Student: What surface does this antibody Fv cover?

Tutor: A patch of helices and neighboring loops, with both charged and nonpolar side chains, on a MerR family transcriptional regulator from Actinomycetes. All structures and binding effects here are computed predictions, not measurements.

Student: The target sequence is: MRIGDAAAAAGTTARALRFYEQRGLLPPPARTPTGQRQYGAADVALVRVIRELLALGLTIEDLRTRADRLPLLAQDPPPPCGSGGSGSSGDGFAPVVDRRIAALDEEIARLTRQREELARRASPVAG

The starting Fv is: VH: QVQLVQSGAEVKKPGASVKVSCKASGYTFKYLAMHWVRQAPGQGLEWMGYIVPIYDWIKYNEKFKGKATMTSDTSASTAYMELSSLRSDDTAVYYCARTHEYSVGFAYWGQGTTVTVSS VL: DIVMTQSPSTLSASVGDRVTITCKASQSINKNLAWYQQKPGKAPKLLISDATSLQSGVPSRFSGSGSGTEFTLTISSLQPDDFATYFCQQEQTLTPTFGQGTKLEIK

The two are predicted to dock like this:
């Protein structure tokens, strides 16, 4: 399928597909004999994975650090927990996700302290 | 069990080519990157590039562009690396290595292929 | 490219010693660091992923610590099987780089 149809199938735009390619999240697409970009179901599946991970709060940079592992998440069906063999851990993006969760936890803690300070200053007795 | 079995040692003259194979088993070959790493005699490890077979998605270390060509055959679960225009400083052990599925690092390594280039 | 610098280059120690190997990155790599052990004539063996995560089958005397630019591999009580060369590796980028190695020798 052409870039416009692939973008629609993945719920995004042709501009986003070119951006992901430019950022190294997608392989260069196959080309027709006339040089037009062609996409298959595997490409659409990979774009969907990228979009899902971004929606979870991961950044483009987070995905780039593991771009060579993104295709595993796009297979149909996805691998079961613990796939890959002896000694392998389950979720390959777990360290990246953990870093994002920790950053969110730090921001929540900061905002909580700020809210508590405002509440303390609003107290008419303690002031 | 995941296994990576490489082709045997090669002795070549300067100017020749060599093609090293890495046959994978124990996992679904086409979805995970296969990396190539070299180690010159008495030296450290040097990353050469990777291929993700399902897309023929290749990234080379810039140092090895034009020297190395990486390919794969998904029906044979085999990755290949060809070195062209061999020189004596291409003498090294060449490893294939599969990344950990999700964590940092290369969890599985081939046994290595010694390529000796002698004039 | 991110340069990984290990220290020391060579370490002499006795069985039972606590040893520490350091790896410094030229820029922050968060926790995107792996440690390997390599014995002569063998492929490297992954010991630790994500700076601190011990791989299955690796003895608990091995531990990793650090984040950002400084990382440490510690062997709490050195065993005869631990005399080898150790490498760190970053995967902060899709262009992985290795430290130059630390050779751990019997004293």

Tutor: H: and L: mark the binder's heavy and light chains, each numbered sequentially; unprefixed residues are the target's. Each mutant is built on and compared with the baseline, the best design so far.

Student: What is the expected binding outcome of H:Y102F?

Tutor: Probably improved binding, so it becomes the baseline. In CDR-H3, H:Phe102 rests against Leu73, Asp91 and Gly92, and its backbone hydrogen-bonds to those of Gly92 and Phe93. A ring without a hydroxyl may be easier to bury here, but the starting Fv cannot be placed reliably enough to compare contacts.

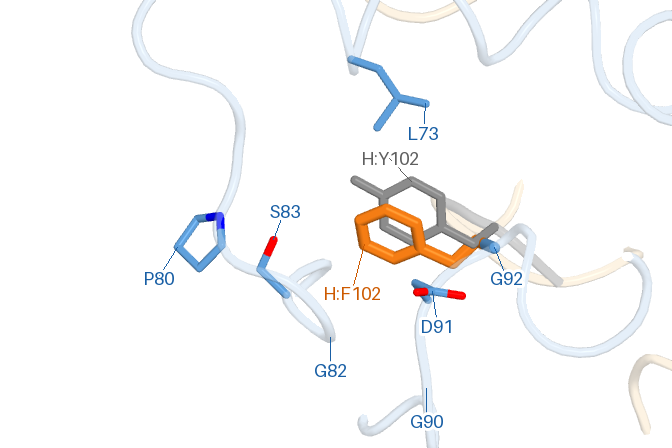
H:Y102F, with the old side chain gray, the new one orange, and target residues including Leu73, Asp91 and Gly92 blue. Only one of the repeated predictions is pictured each time, with dashes for its possible hydrogen bonds; the text follows the consensus of the predictions, so the two can differ.

Student: Does L:Q55D make the binder any less or more effective?

Tutor: It is predicted to be about equally effective, so the baseline stays. Neither residue keeps a target contact at this CDR-L2 position. Elsewhere, L:Asp50 gains a salt bridge with Arg99 while H:Phe102 loses its backbone bond to Gly92, perhaps an even trade.

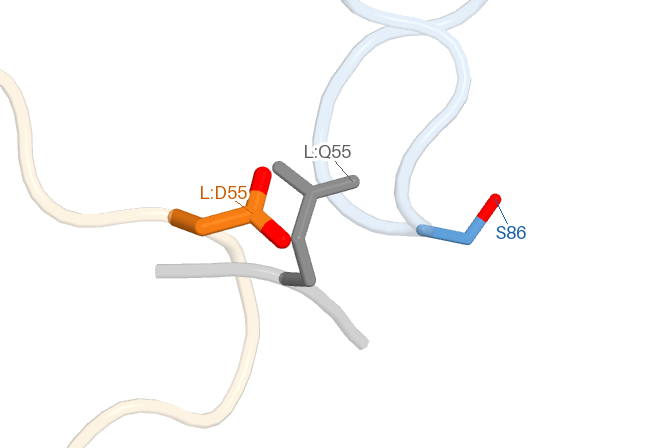
L:Q55D, shown with target Ser86.

Student: How does L:T93G bind relative to the baseline?

Tutor: It's a predicted improvement, and is carried forward. In CDR-L3, H-bonding or packing with the target is not sustained by L:Thr93, and the glycine only grazes Arg64. The benefit may be indirect: L:Glu91 no longer sits near the similarly charged Asp68.

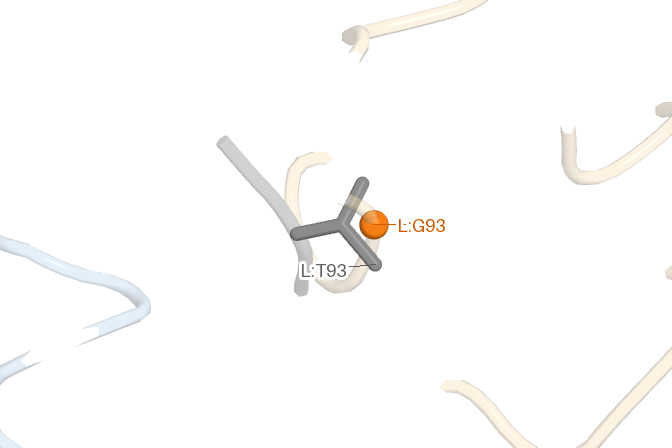
L:T93G, with no target residue close enough to draw.

Student: What consequence does H:E101G have for binding?

Tutor: Modeled binding becomes stronger, and the edit is kept. The CDR-H3 glutamate lies against Leu72, whereas glycine makes a backbone hydrogen bond to Arg69. Removing a charge beside a leucine, or freeing the backbone to turn, could explain the gain.

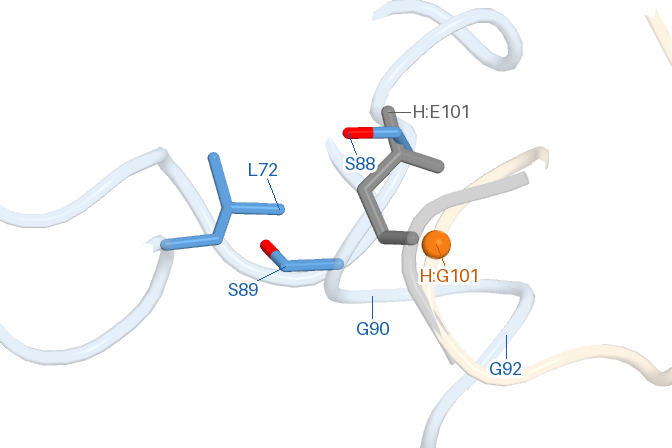
H:E101G, with target Leu72, Ser89 and Gly92.

Student: What outcome is expected from H:L32F?

Tutor: Probably better binding, making this the new baseline. In CDR-H1, leucine has no lasting target contact, but phenylalanine reaches Leu72. H:Phe102 also trades Leu70 for Leu72 and gains a backbone hydrogen bond to Arg69. The two rings plausibly shield Leu72 from water together.

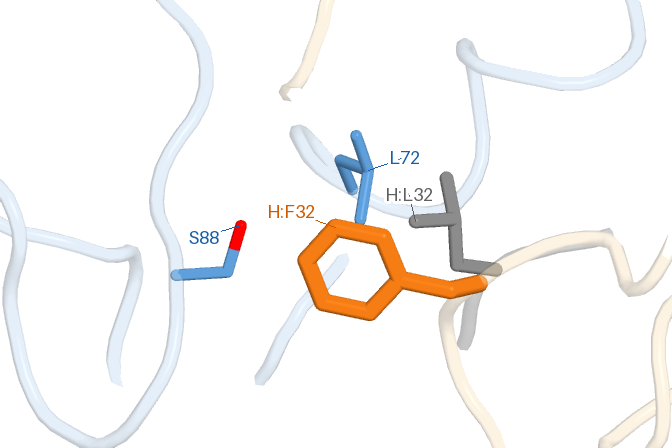
H:L32F, with target Leu72 and Ser88.

Student: Does H:G105D change how effectively the Fv binds?

Tutor: Yes, it is predicted to be far less effective, so glycine stays. Either residue only brushes Arg69 from this CDR-H3 position, but the binder shifts on the target. The backbone bonds from H:Gly101 to Arg69 and H:Phe102 to Arg66 disappear, and H:Phe102 leaves Leu72 for Leu70 and Val96. The loop may need glycine's small size or flexibility.

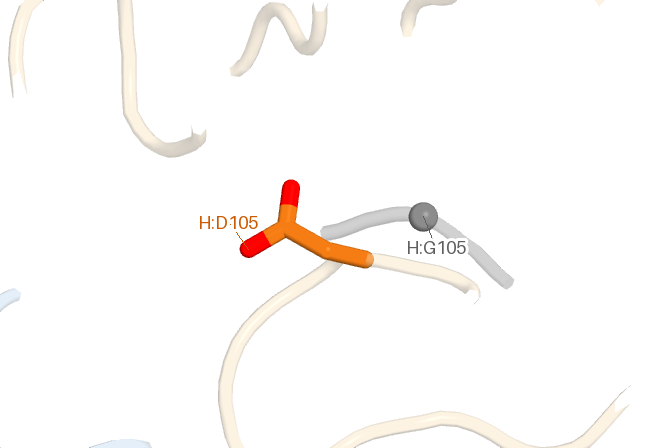
H:G105D, with no target residue within drawing range.

Student: How does H:Y55Q compare with the baseline?

Tutor: Its predicted binding roughly matches, and it is not adopted. The CDR-H2 tyrosine contacts Pro27, Ala42, Leu46 and Pro71 and hydrogen-bonds to the Ala42 backbone. Glutamine keeps only the Ala42 contact and bond. New packing, H:Ile54 against Ala42 and H:Trp57 against Gly24, may compensate.

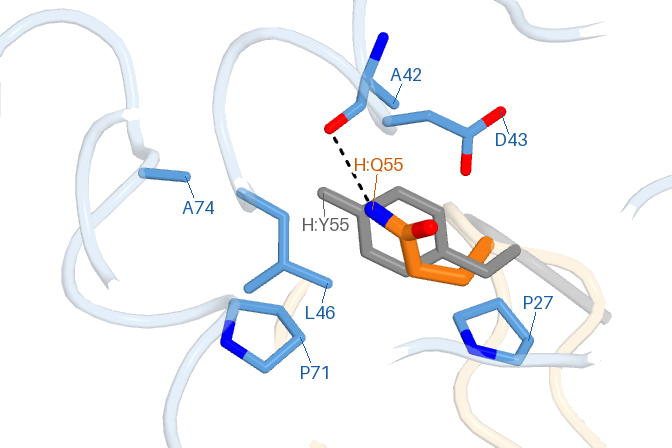
H:Y55Q, with target Pro27, Ala42, Leu46 and Pro71.

Student: What does H:R98N do to binding?

Tutor: Computed binding becomes weaker, so arginine remains. Neither residue steadily touches the target from the base of CDR-H3, so direct contacts don't explain it. H:Phe102 loses its backbone bond to Arg69, suggesting that H:Arg98 supports the loop's shape.

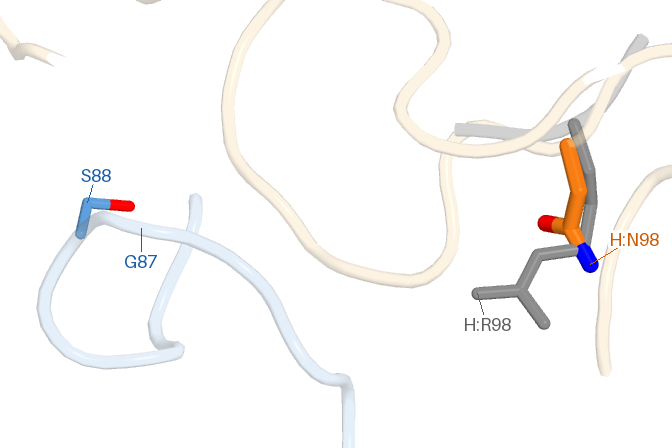
H:R98N, with target Gly87 and Ser88.

Student: What should I expect from H:T99I?

Tutor: Probably unchanged binding, and the baseline stands. Both branched side chains sit against Arg69 from CDR-H3. H:Val52 gains contact with Asp68, and a backbone bond to Arg69 passes from H:Phe102 to H:Gly105, apparently with little net effect.

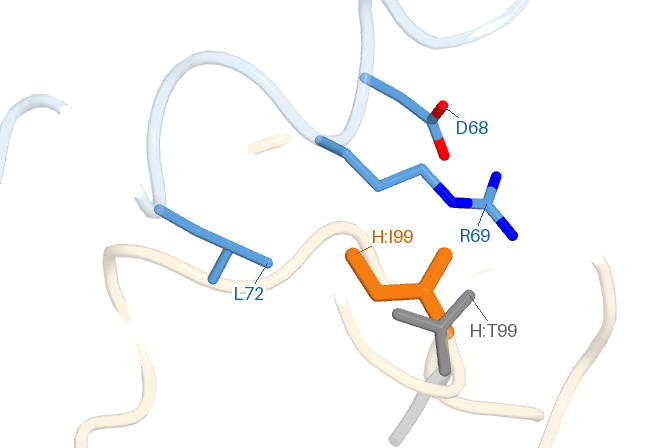
H:T99I, with target Asp68, Arg69 and Leu72.

Student: Does H:Y50F leave the binder more or less effective?

Tutor: Less effective, by prediction, so tyrosine stays. Both rings meet Asp68 from CDR-H2, but in the mutant H:His35 loses its hydrogen bond to Asp68, and L:Glu91 lies near that like charge. H:Trp57 exchanges Leu25 and Leu26 for Asp68, while L:Leu94 gains Ala67. The hydroxyl may help organize a polar setting for the aspartate.

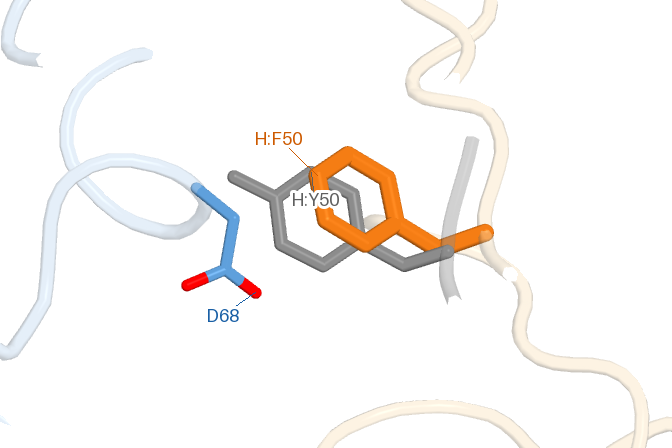
H:Y50F, with target Asp68.

Student: Where does H:S103Q stand against the baseline?

Tutor: About level in predicted binding, so it isn't kept. The CDR-H3 serine bonds to Arg69 and Asp91 through its backbone. Glutamine retains only the Arg69 bond, and H:Phe102 loses its own to Arg69. The contacts don't show why these losses cost so little.

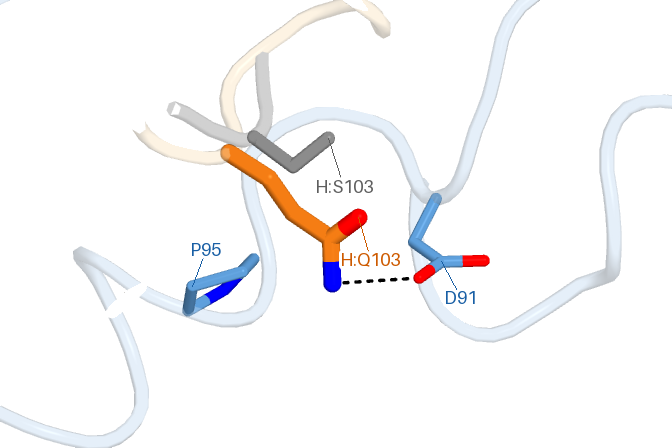
H:S103Q, with target Asp91 and Pro95.

Student: What is the consequence of H:Y55D?

Tutor: Predicted binding becomes far weaker, and the edit is dropped. Aspartate loses the tyrosine's packing and Ala42 bond and sits near Asp43. The binder shifts, breaking the links from H:Phe102's backbone to Arg69, L:Asp50 to Arg66, and L:Gln92 to Glu61. Since neutral glutamine is tolerated at this CDR-H2 position, charge repulsion and the missing Ala42 bond are likelier causes than the missing ring.

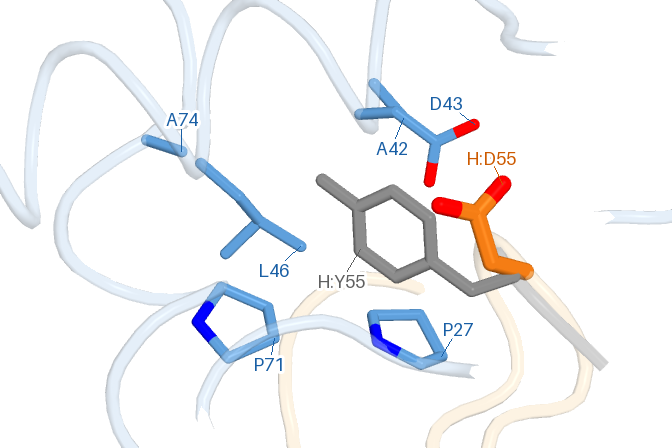
H:Y55D, with target Pro27, Ala42, Asp43 and Leu46.

Student: What binding outcome is likely for H:V52I?

Tutor: Probably little change, so valine stays. Both residues touch Pro71 from CDR-H2, and the larger isoleucine also reaches Asp68. However, H:Ala33 loses Asp68 and H:Trp57 swaps Ala67 for Gly24, so packing seems merely redistributed.

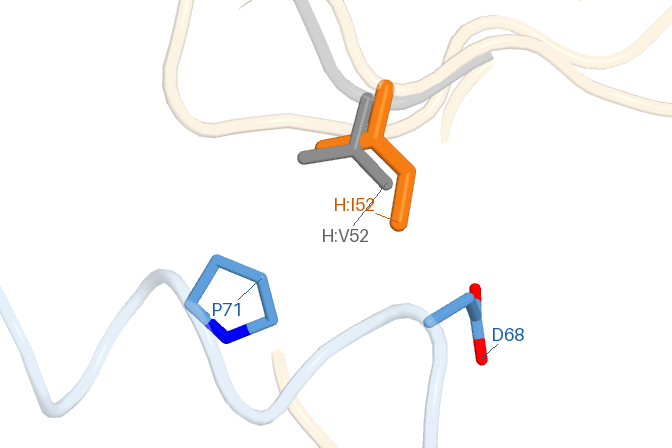
H:V52I, with target Asp68 and Pro71.

Student: Does L:N30E alter the binder's effectiveness?

Tutor: No, it is modeled as about equally effective, and the baseline holds. The CDR-L1 asparagine just skims Arg99. Glutamate, despite its complementary charge, makes no stable target contact.

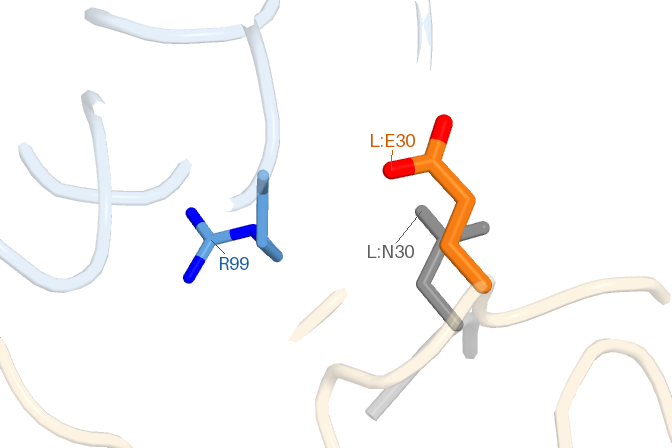
L:N30E, with target Arg99.

Student: Which design ranks best overall?

Tutor: The one combining H:L32F, H:E101G, H:Y102F and L:T93G. Its predicted binding is far better than the start's, with moderate confidence in the interface.

Its sequence is: VH: QVQLVQSGAEVKKPGASVKVSCKASGYTFKYFAMHWVRQAPGQGLEWMGYIVPIYDWIKYNEKFKGKATMTSDTSASTAYMELSSLRSDDTAVYYCARTHGFSVGFAYWGQGTTVTVSS VL: DIVMTQSPSTLSASVGDRVTITCKASQSINKNLAWYQQKPGKAPKLLISDATSLQSGVPSRFSGSGSGTEFTLTISSLQPDDFATYFCQQEQGLTPTFGQGTKLEIK

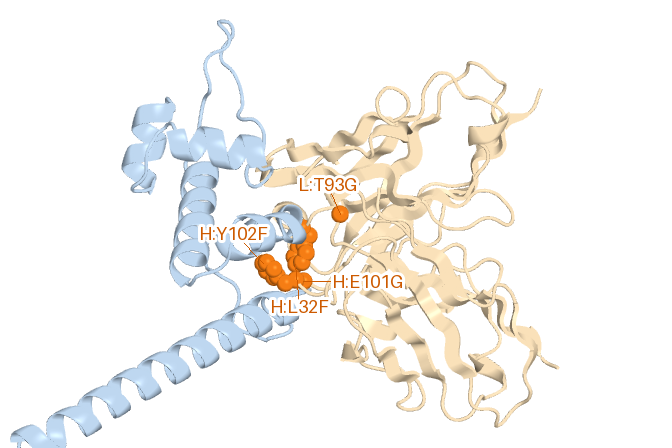
The final complex, with the target pale blue, the binder pale orange, and side chains that differ from the start as orange spheres.

Student: So what does this target want from a binder?

Tutor: The predictions favor nonpolar rings, H:Phe32 and H:Phe102, around Leu72, and a CDR-H3 backbone that can hydrogen-bond to Arg66, Arg69 and Asp91. H:Gly101, H:Gly105 and H:Arg98 appear to support that arrangement. In CDR-H2, H:Trp57 covers Leu25 through Pro27, while a neutral hydrogen-bonding residue, H:Tyr55 or glutamine, suits Ala42.

They also favor matched partners for the target's charges: H:His35 and H:Tyr50 at Asp68, L:Gln92 at Glu61, and salt bridges from L:Asp50 to Arg66 and L:Glu91 to Arg69, with a small L:Gly93 in the same loop as the latter. They argue against placing acids near Asp43 or Asp68, removing the H:Tyr50 hydroxyl, or assuming that a CDR-H3 residue is free to change because it hardly meets the target.